# Shaping a minibinder against thiamine-phosphate synthase

The target is thiamine-phosphate synthase from Clostridium, an enzyme of vitamin B1 biosynthesis. The site is a mostly helical surface where charged side chains sit among aromatic and aliphatic ones.

Target sequence: MIYVVTNRKLILDDNLFGCIEKALDYGTKNIILREKDLSYEELYKVASKMKDITDRYEANLIVNGNLRVAEEIKAYAYQSRFIDFIQKGGSKIIKNGVSIHSIEEAKRAEENGADYILVGNIYETECKKGLKGKGTEFLRHIAREITIPEIAIGGISEKNIVAVMNSGAKGAAIMSSAMKDPAVVKRLIKKII

Starting minibinder, 63 residues: MSRRPLTRAEFDEVDNAGMDLLMKLLNTGRSKSSLDPEDRAILDFLLKYVRREDREAYFAARR

The predicted pose of the binder on its target:
């Protein structure tokens, strides 16, 4: 499964909703709305419109970083950082996705009721140049230790997605490549079908 | 903004205009202060009535 993570500031030739509608047309069924600088009211309006769009495509909307908005719009899931999940908890009414960066975090997220984990960074990215990726061995290690689904993120491309999917990941998440060119979704799906 | 409660049709027009203004600001990174006072009022109206219950309470005031 392909997940698209938003960052409107990386979009070149469209607006956020147009970009995501194209990604949905190209076959993603999973949108992680991640716009960290929005107020509650701004995020609510953006998430509400995104929910209408994803519903038309029978796709899942996941709201990152704002539990209240995620629950009020009845998103598929609330996505949070590991530290926030442990300290503040997740949702009691929708699914919880937790972003993790170590085996210990993966284990603790599962123990604390996470429904899935976002595992990164697997490969080096331009956004975090110089930070080496953890590789597909990290995905395999997690697959041996936990039972909840793992979604790989960070530096995933046409060149490496097959290796990612063969390492126990249930999906792969992309951000900048999809923001710049939503057609990448179709090419990635073709690689893993 | 009108001093009387808007009709549902008028509300929808303001909501759409407010959404266009919001997306313009979000796409350009400009602040609300870059808008003239009338456009700021439209955006403020949009952000005040975000939830369904807030919107329905607005229309109840028309009776």
């Amino acid at each position: 499964m392909i997940y698209v993570v938003t960052n409107r500031k990386l979009i070149l030739d469209d607006n956020l909703f147009g970009c995501i509608e194209k990604a949905l047309d190209y076959g993603t069924k999973n949108i992680i709305l991640r716009e960290k600088d929005l107020s509650y009211e701004e995020l609510y309006k953006v998430a509400s419109k995104m929910k209408d769009i994803t519903d038309r495509y029978e796709a899942n909307l996941i709201v990152n970083g704002n539990l209240r908005v995620a629950e009020e719009i009845k998103a598929y899931a609330y996505q949070s950082r590991f530290i926030d999940f442990i300290q503040k908890g997740g949702s009691k009414i929708i699914k919880n996705g937790v972003s993790i960066h170590s085996i210990e975090e993966a284990k603790r997220a599962e123990e604390n009721g996470a429904d899935y984990i976002l595992v990164g960074n697997i490969y080096e990215t331009e956004c975090k140049k110089g930070l080496k990726g953890k590789g597909t061995e990290f995905l395999r290690h997690i697959a041996r230790e936990i039972t909840i689904p793992e979604i790989a993120i960070g530096g995933i491309s046409e060149k490496n997605i097959v290796a990612v999917m063969n390492s126990g990941a249930k999906g792969a998440a992309i951000m900048s490549s999809a923001m710049k060119d939503p057609a990448v979704v179709k090419r990635l799906i073709k690689k893993i079908i | 903004m009108s001093r009387r409660p808007l009709t549902r049709a008028e509300f929808d027009e303001v909501d759409n205009a407010g959404m266009d203004l919001l997306m313009k600001l979000l796409n350009t990174g400009r602040s609300k202060s870059s808008l003239d006072p009338e456009d700021r009022a439209i955006l403020d109206f949009l952000l005040k009535y975000v939830r369904r219950e807030d919107r329905e309470a607005y229309f109840a005031a028309r009776r």

All structures and binding outcomes here are computed predictions, not measurements. Each trial alters the running best and is compared with it.

## The contact faces of helices 1 and 2

Trial 1 changes L to R at position 47, and predicted binding is reduced. This leucine on the binder's second helix rests against target E41 and E42. Arginine might seem a natural partner for glutamates, but the variant has no reliable placement on the target. Perhaps the position needs nonpolar packing against their carbon stems.

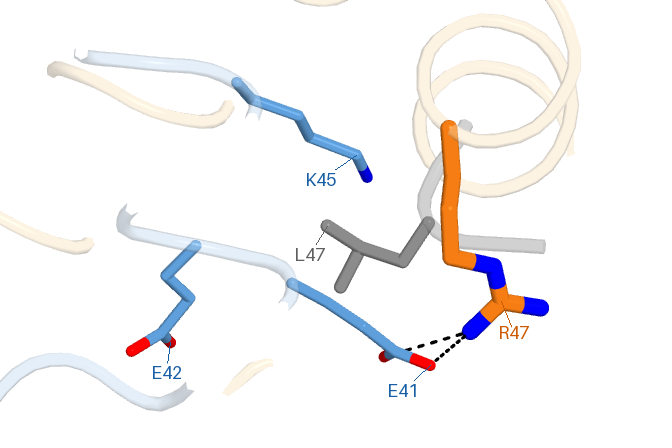
L to R at position 47 beside target E41, E42 and K45, with the old side chain gray, the new one orange and target residues blue. These views use one predicted model apiece and draw its polar contacts as dashes; the discussion ignores those that don't recur across predictions.

In trial 2, M to Y at position 19 is disfavored by the calculation. The methionine reaches from helix 1 to target F17, K45 and K49. Tyrosine's contacts are uncertain, but a rigid ring probably fits among these neighbors less easily than a flexible chain.

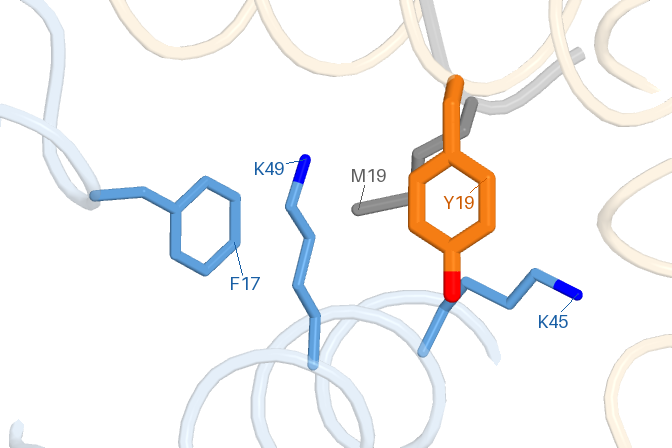
M to Y at position 19, with target F17, K45 and K49.

Trial 3, L to P at position 47, is expected to hurt. Leucine's packing against target E41 and E42 gives way to an unresolved arrangement. Proline lacks the backbone hydrogen needed within a helix, so it may also distort helix 2.

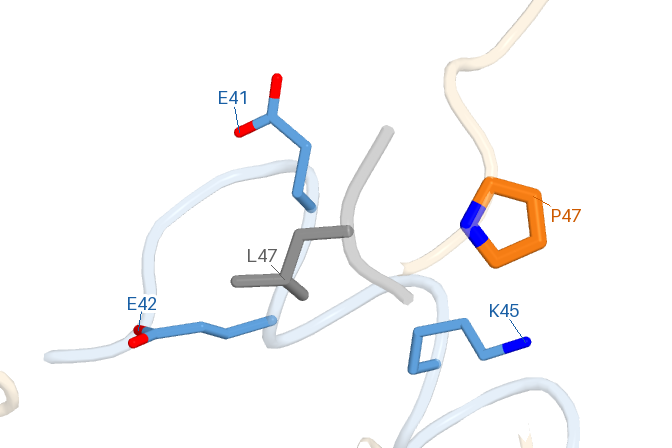
L to P at position 47, overlaid on the earlier pose near target E41, E42 and K45.

Computed binding goes down in trial 4 with L to K at position 22. The helix 1 leucine lies against target E42, and with lysine no dependable complex emerges. An opposite charge seems a poor replacement for nonpolar contact here.

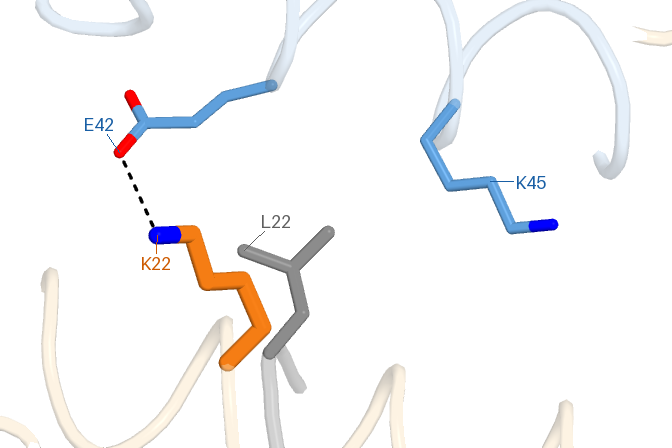
L to K at position 22, with target E42 and K45.

Trial 5 substitutes V to S at position 50 and is predicted to be harmful. From helix 2, valine nestles among target E41, Y44 and K45. The variant's position is unclear, but small, polar serine would plausibly leave that space underfilled.

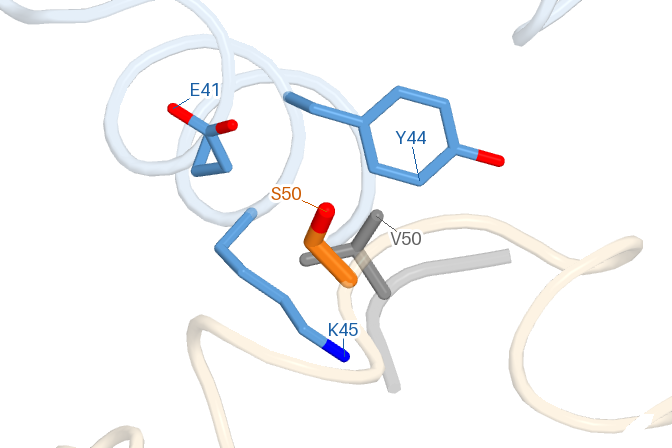
V to S at position 50, with target E41, Y44 and K45.

With M to I at position 23, trial 6 reduces predicted binding. This helix 1 methionine touches target F17, while isoleucine's contacts cannot be assigned. Both are hydrophobic, which suggests that reach or shape matters.

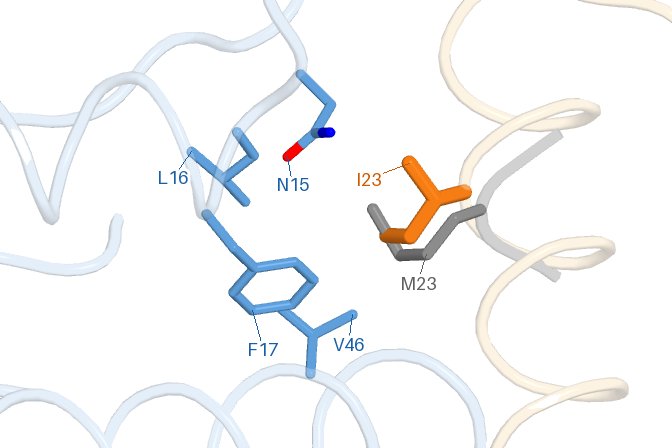
M to I at position 23, with target N15, L16, F17 and V46.

## Along the helices and into the adjoining loop

Trial 7 combines L to V at position 22, L to H at position 46 and R to H at position 51, and the calculation disfavors the set. The original residues meet target E42, K45 and Y44, respectively. With no trustworthy pose and several changes at once, the loss cannot be pinned on any one.

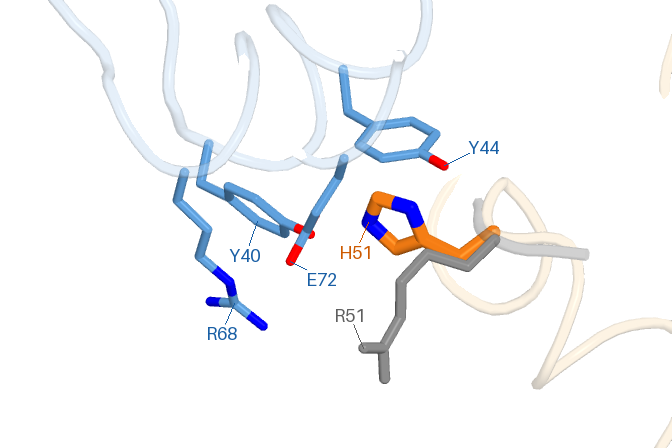
R to H at position 51, overlaid on the earlier pose near target Y40, Y44, R68 and E72.

In trial 8, M to D at position 19, L to F at position 26 and N to F at position 27 together lower computed binding. Along helix 1, M19 covers the patch around target F17, L26 meets target R8 and L38, and N27 grazes target N15 and L16. The new contacts are unknown, and either the added charge or the added bulk could be responsible.

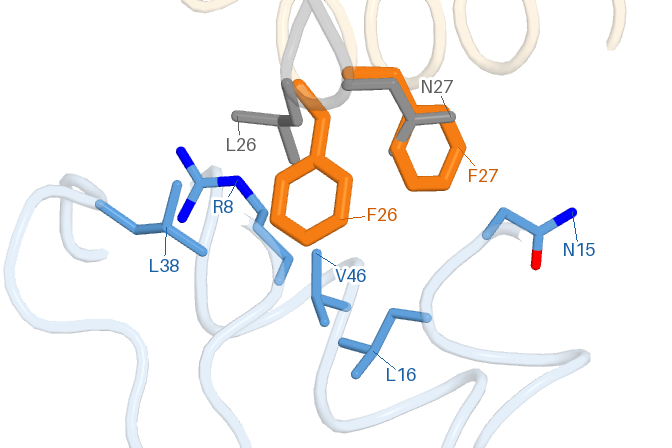
L to F at position 26 and N to F at position 27, with target R8, N15, L16 and L38.

Trial 9 brings together M to D at position 19, L to R at position 22 and N to L at position 27, a combination expected to hurt. It puts charges where nonpolar side chains lean on target F17 and E42. That may be why the binder finds no clear seat, though the individual effects cannot be separated.

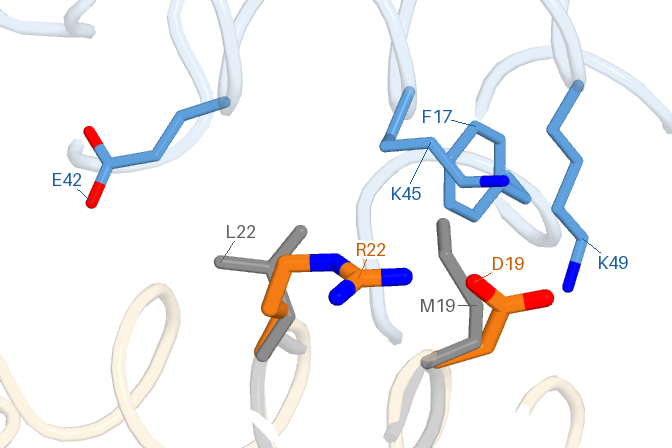
M to D at position 19 and L to R at position 22, overlaid on the earlier pose near target F17, E42, K45 and K49.

Trial 10 changes R to V at position 51, and computed binding falls. This loop arginine lies against target Y44, close to the like charge of target R68. Valine would remove that repulsion, yet its placement is uncertain, suggesting that the long side chain contributes more than it costs.

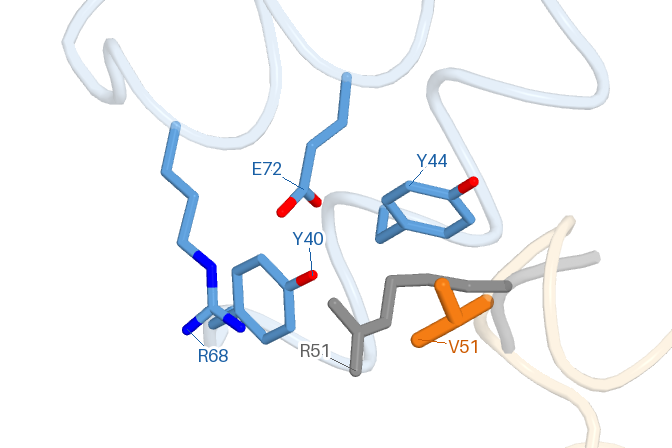
R to V at position 51, with target Y40, Y44, R68 and E72.

L to E at position 26, in trial 11, is predicted to be harmful. Leucine contacts target R8 and L38 and makes a backbone hydrogen bond to that arginine. Glutamate could in principle pair with the arginine, but no convincing complex forms, perhaps because nonpolar contact is lost.

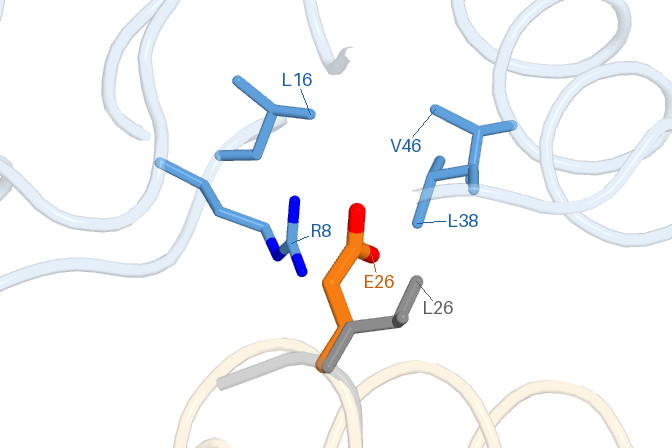
L to E at position 26, overlaid on the earlier pose near target R8, L16, L38 and V46.

The calculation disfavors trial 12, V to P at position 14. Valine has no lasting contact with the target, and the variant cannot be placed reliably. A likely cause is that proline disturbs helix 1, right beside binder D15 and its salt bridge to target K45.

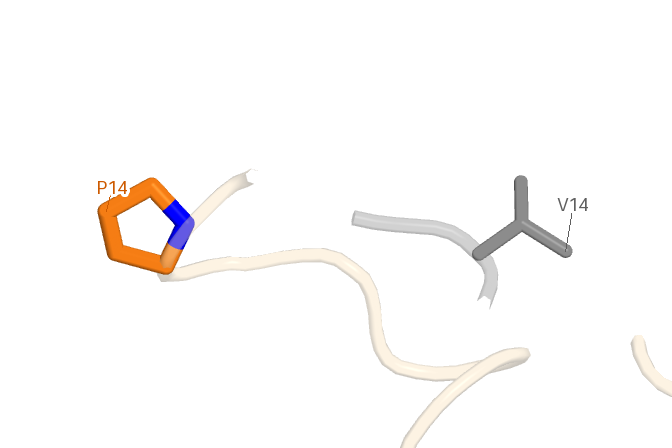
V to P at position 14, overlaid on the earlier pose.

## Around target Y44 and K45

Trial 13 changes L to Y at position 46, and predicted binding is improved. Both side chains lie against target K45, while binder D15 loses its salt bridge to that lysine. The ring may suit the lysine's carbon chain, but the contacts do not clearly explain the gain. This variant replaces the start as the running best.

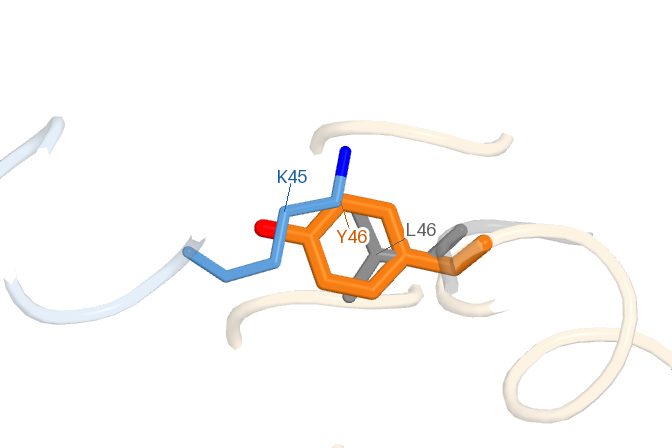
L to Y at position 46, with target K45.

In trial 14, L to I at position 47 sends computed binding sharply down. Leucine fits against target E41 and E42, whereas its isomer yields no settled pose. With arginine and proline also disfavored, the position appears to need leucine's particular shape, and perhaps its comfort in a helix.

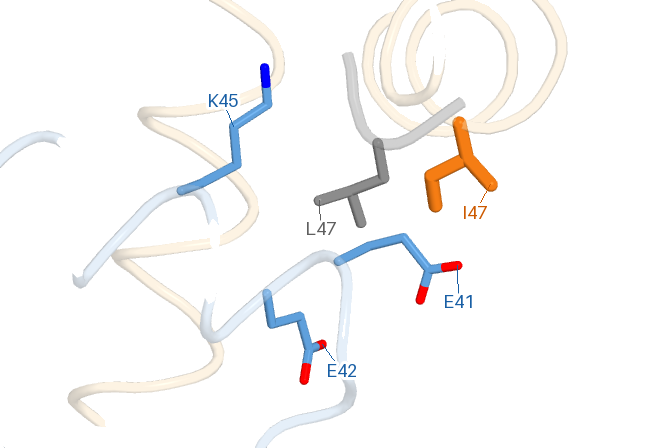
L to I at position 47, overlaid on the earlier pose near target E41, E42 and K45.

Trial 15, R to P at position 52, is strongly favored by the calculation. Arginine has no consistent target partner, and proline only brushes target Y44, which seems too little to explain the gain. The position begins helix 3, where proline is often well tolerated and may steady the preceding loop. The substitution joins Y46 in the running best.

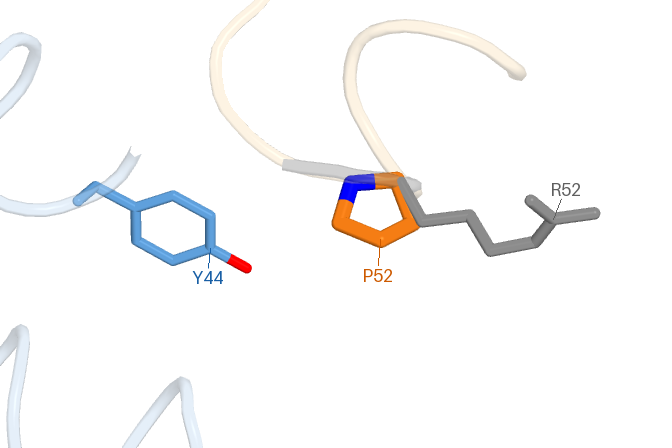
R to P at position 52, with target Y44.

Trial 16 makes the substitution Y to V at position 46, leaving predicted binding essentially unchanged. Valine still meets target K45, so a ring seems unnecessary. Binder D15 regains its salt bridge to that lysine, binder L22 now touches it too, and binder M19 reaches the target's V46.

In exchange, binder Y49 and V50 lose backbone hydrogen bonds to target K45, and binder R51 loses a salt bridge to target E72. The changes appear to cancel, and the running best keeps tyrosine.

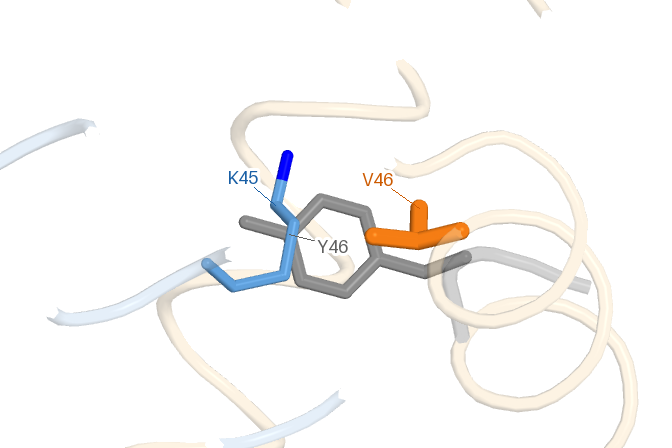
Y to V at position 46, with target K45.

## Helices 1 and 2 and the loop between them

Trial 17 combines K to E at position 32, D to S at position 36 and Y to V at position 46, and computed binding goes up. Neither loop position, 32 or 36, holds a target contact before or after, and valine keeps the packing against target K45. Binder D15 gains a salt bridge and a backbone hydrogen bond to this lysine, while binder Y49 and V50 lose their backbone bonds to it. Binder M19 adds contact with target V46.

Since valine alone is neutral, one or both loop substitutions probably contribute indirectly, perhaps through loop shape or charge distribution. All three are carried forward.

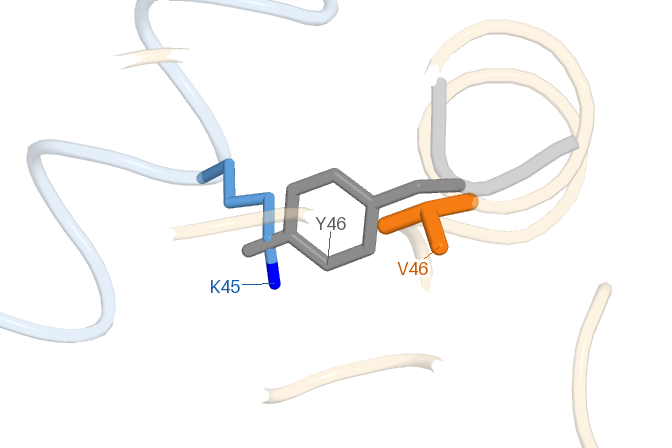
Y to V at position 46 in trial 17, beside target K45.

In trial 18, L to F at position 26 is expected to hurt badly. Phenylalanine keeps leucine's contacts with target R8 and L38, but binder M19 loses touch with target V46. The larger ring may nudge helix 1 out of place, although the contacts only partly account for so large a drop.

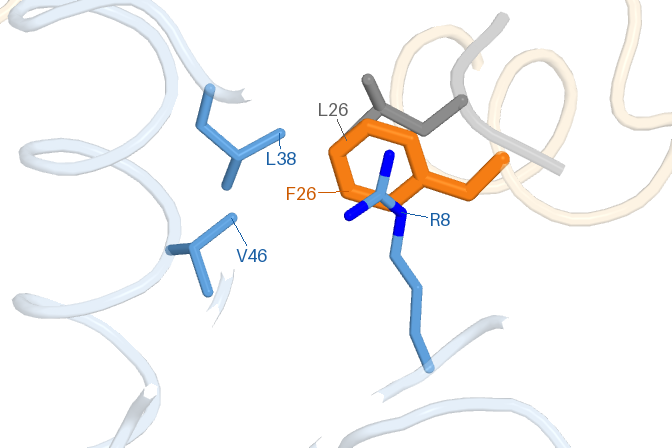
L to F at position 26, with target R8, L38 and V46.

## The interface as a whole

The overall best is the design from trial 17, with predicted binding far better than the start's and a confidently modelled interface. It carries K to E at position 32, D to S at position 36, L to V at position 46 and R to P at position 52.

Its sequence: MSRRPLTRAEFDEVDNAGMDLLMKLLNTGRSESSLSPEDRAILDFVLKYVRPEDREAYFAARR

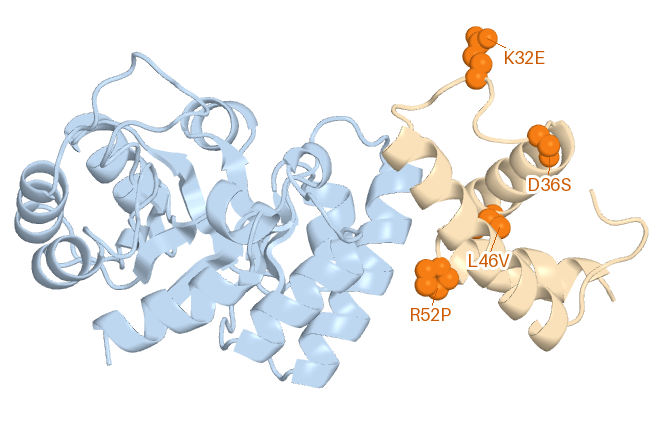
The whole final complex, with the target pale blue, the binder pale orange and side chains that differ from the start as orange spheres.

Despite this site's many charges, the predictions favor closely fitted nonpolar side chains. On helix 1, that means flexible methionines at 19 and 23 over target F17, leucine at 22 against target E42, and leucine at 26 against target R8 and L38. On helix 2, they favor leucine at 47 and valine at 50, with either tyrosine or valine at 46.

Around this core, binder D15 pairs with target K45, and binder R30 with target D37 and E42, though neither binder position is varied here. The calculation prefers a long arginine at 51, against target Y40 and Y44, followed by proline to open helix 3. It disfavors proline within helices 1 and 2, charged or small polar replacements for the packing residues, aromatic rings at 19 or 26, and isoleucine at 23 or 47.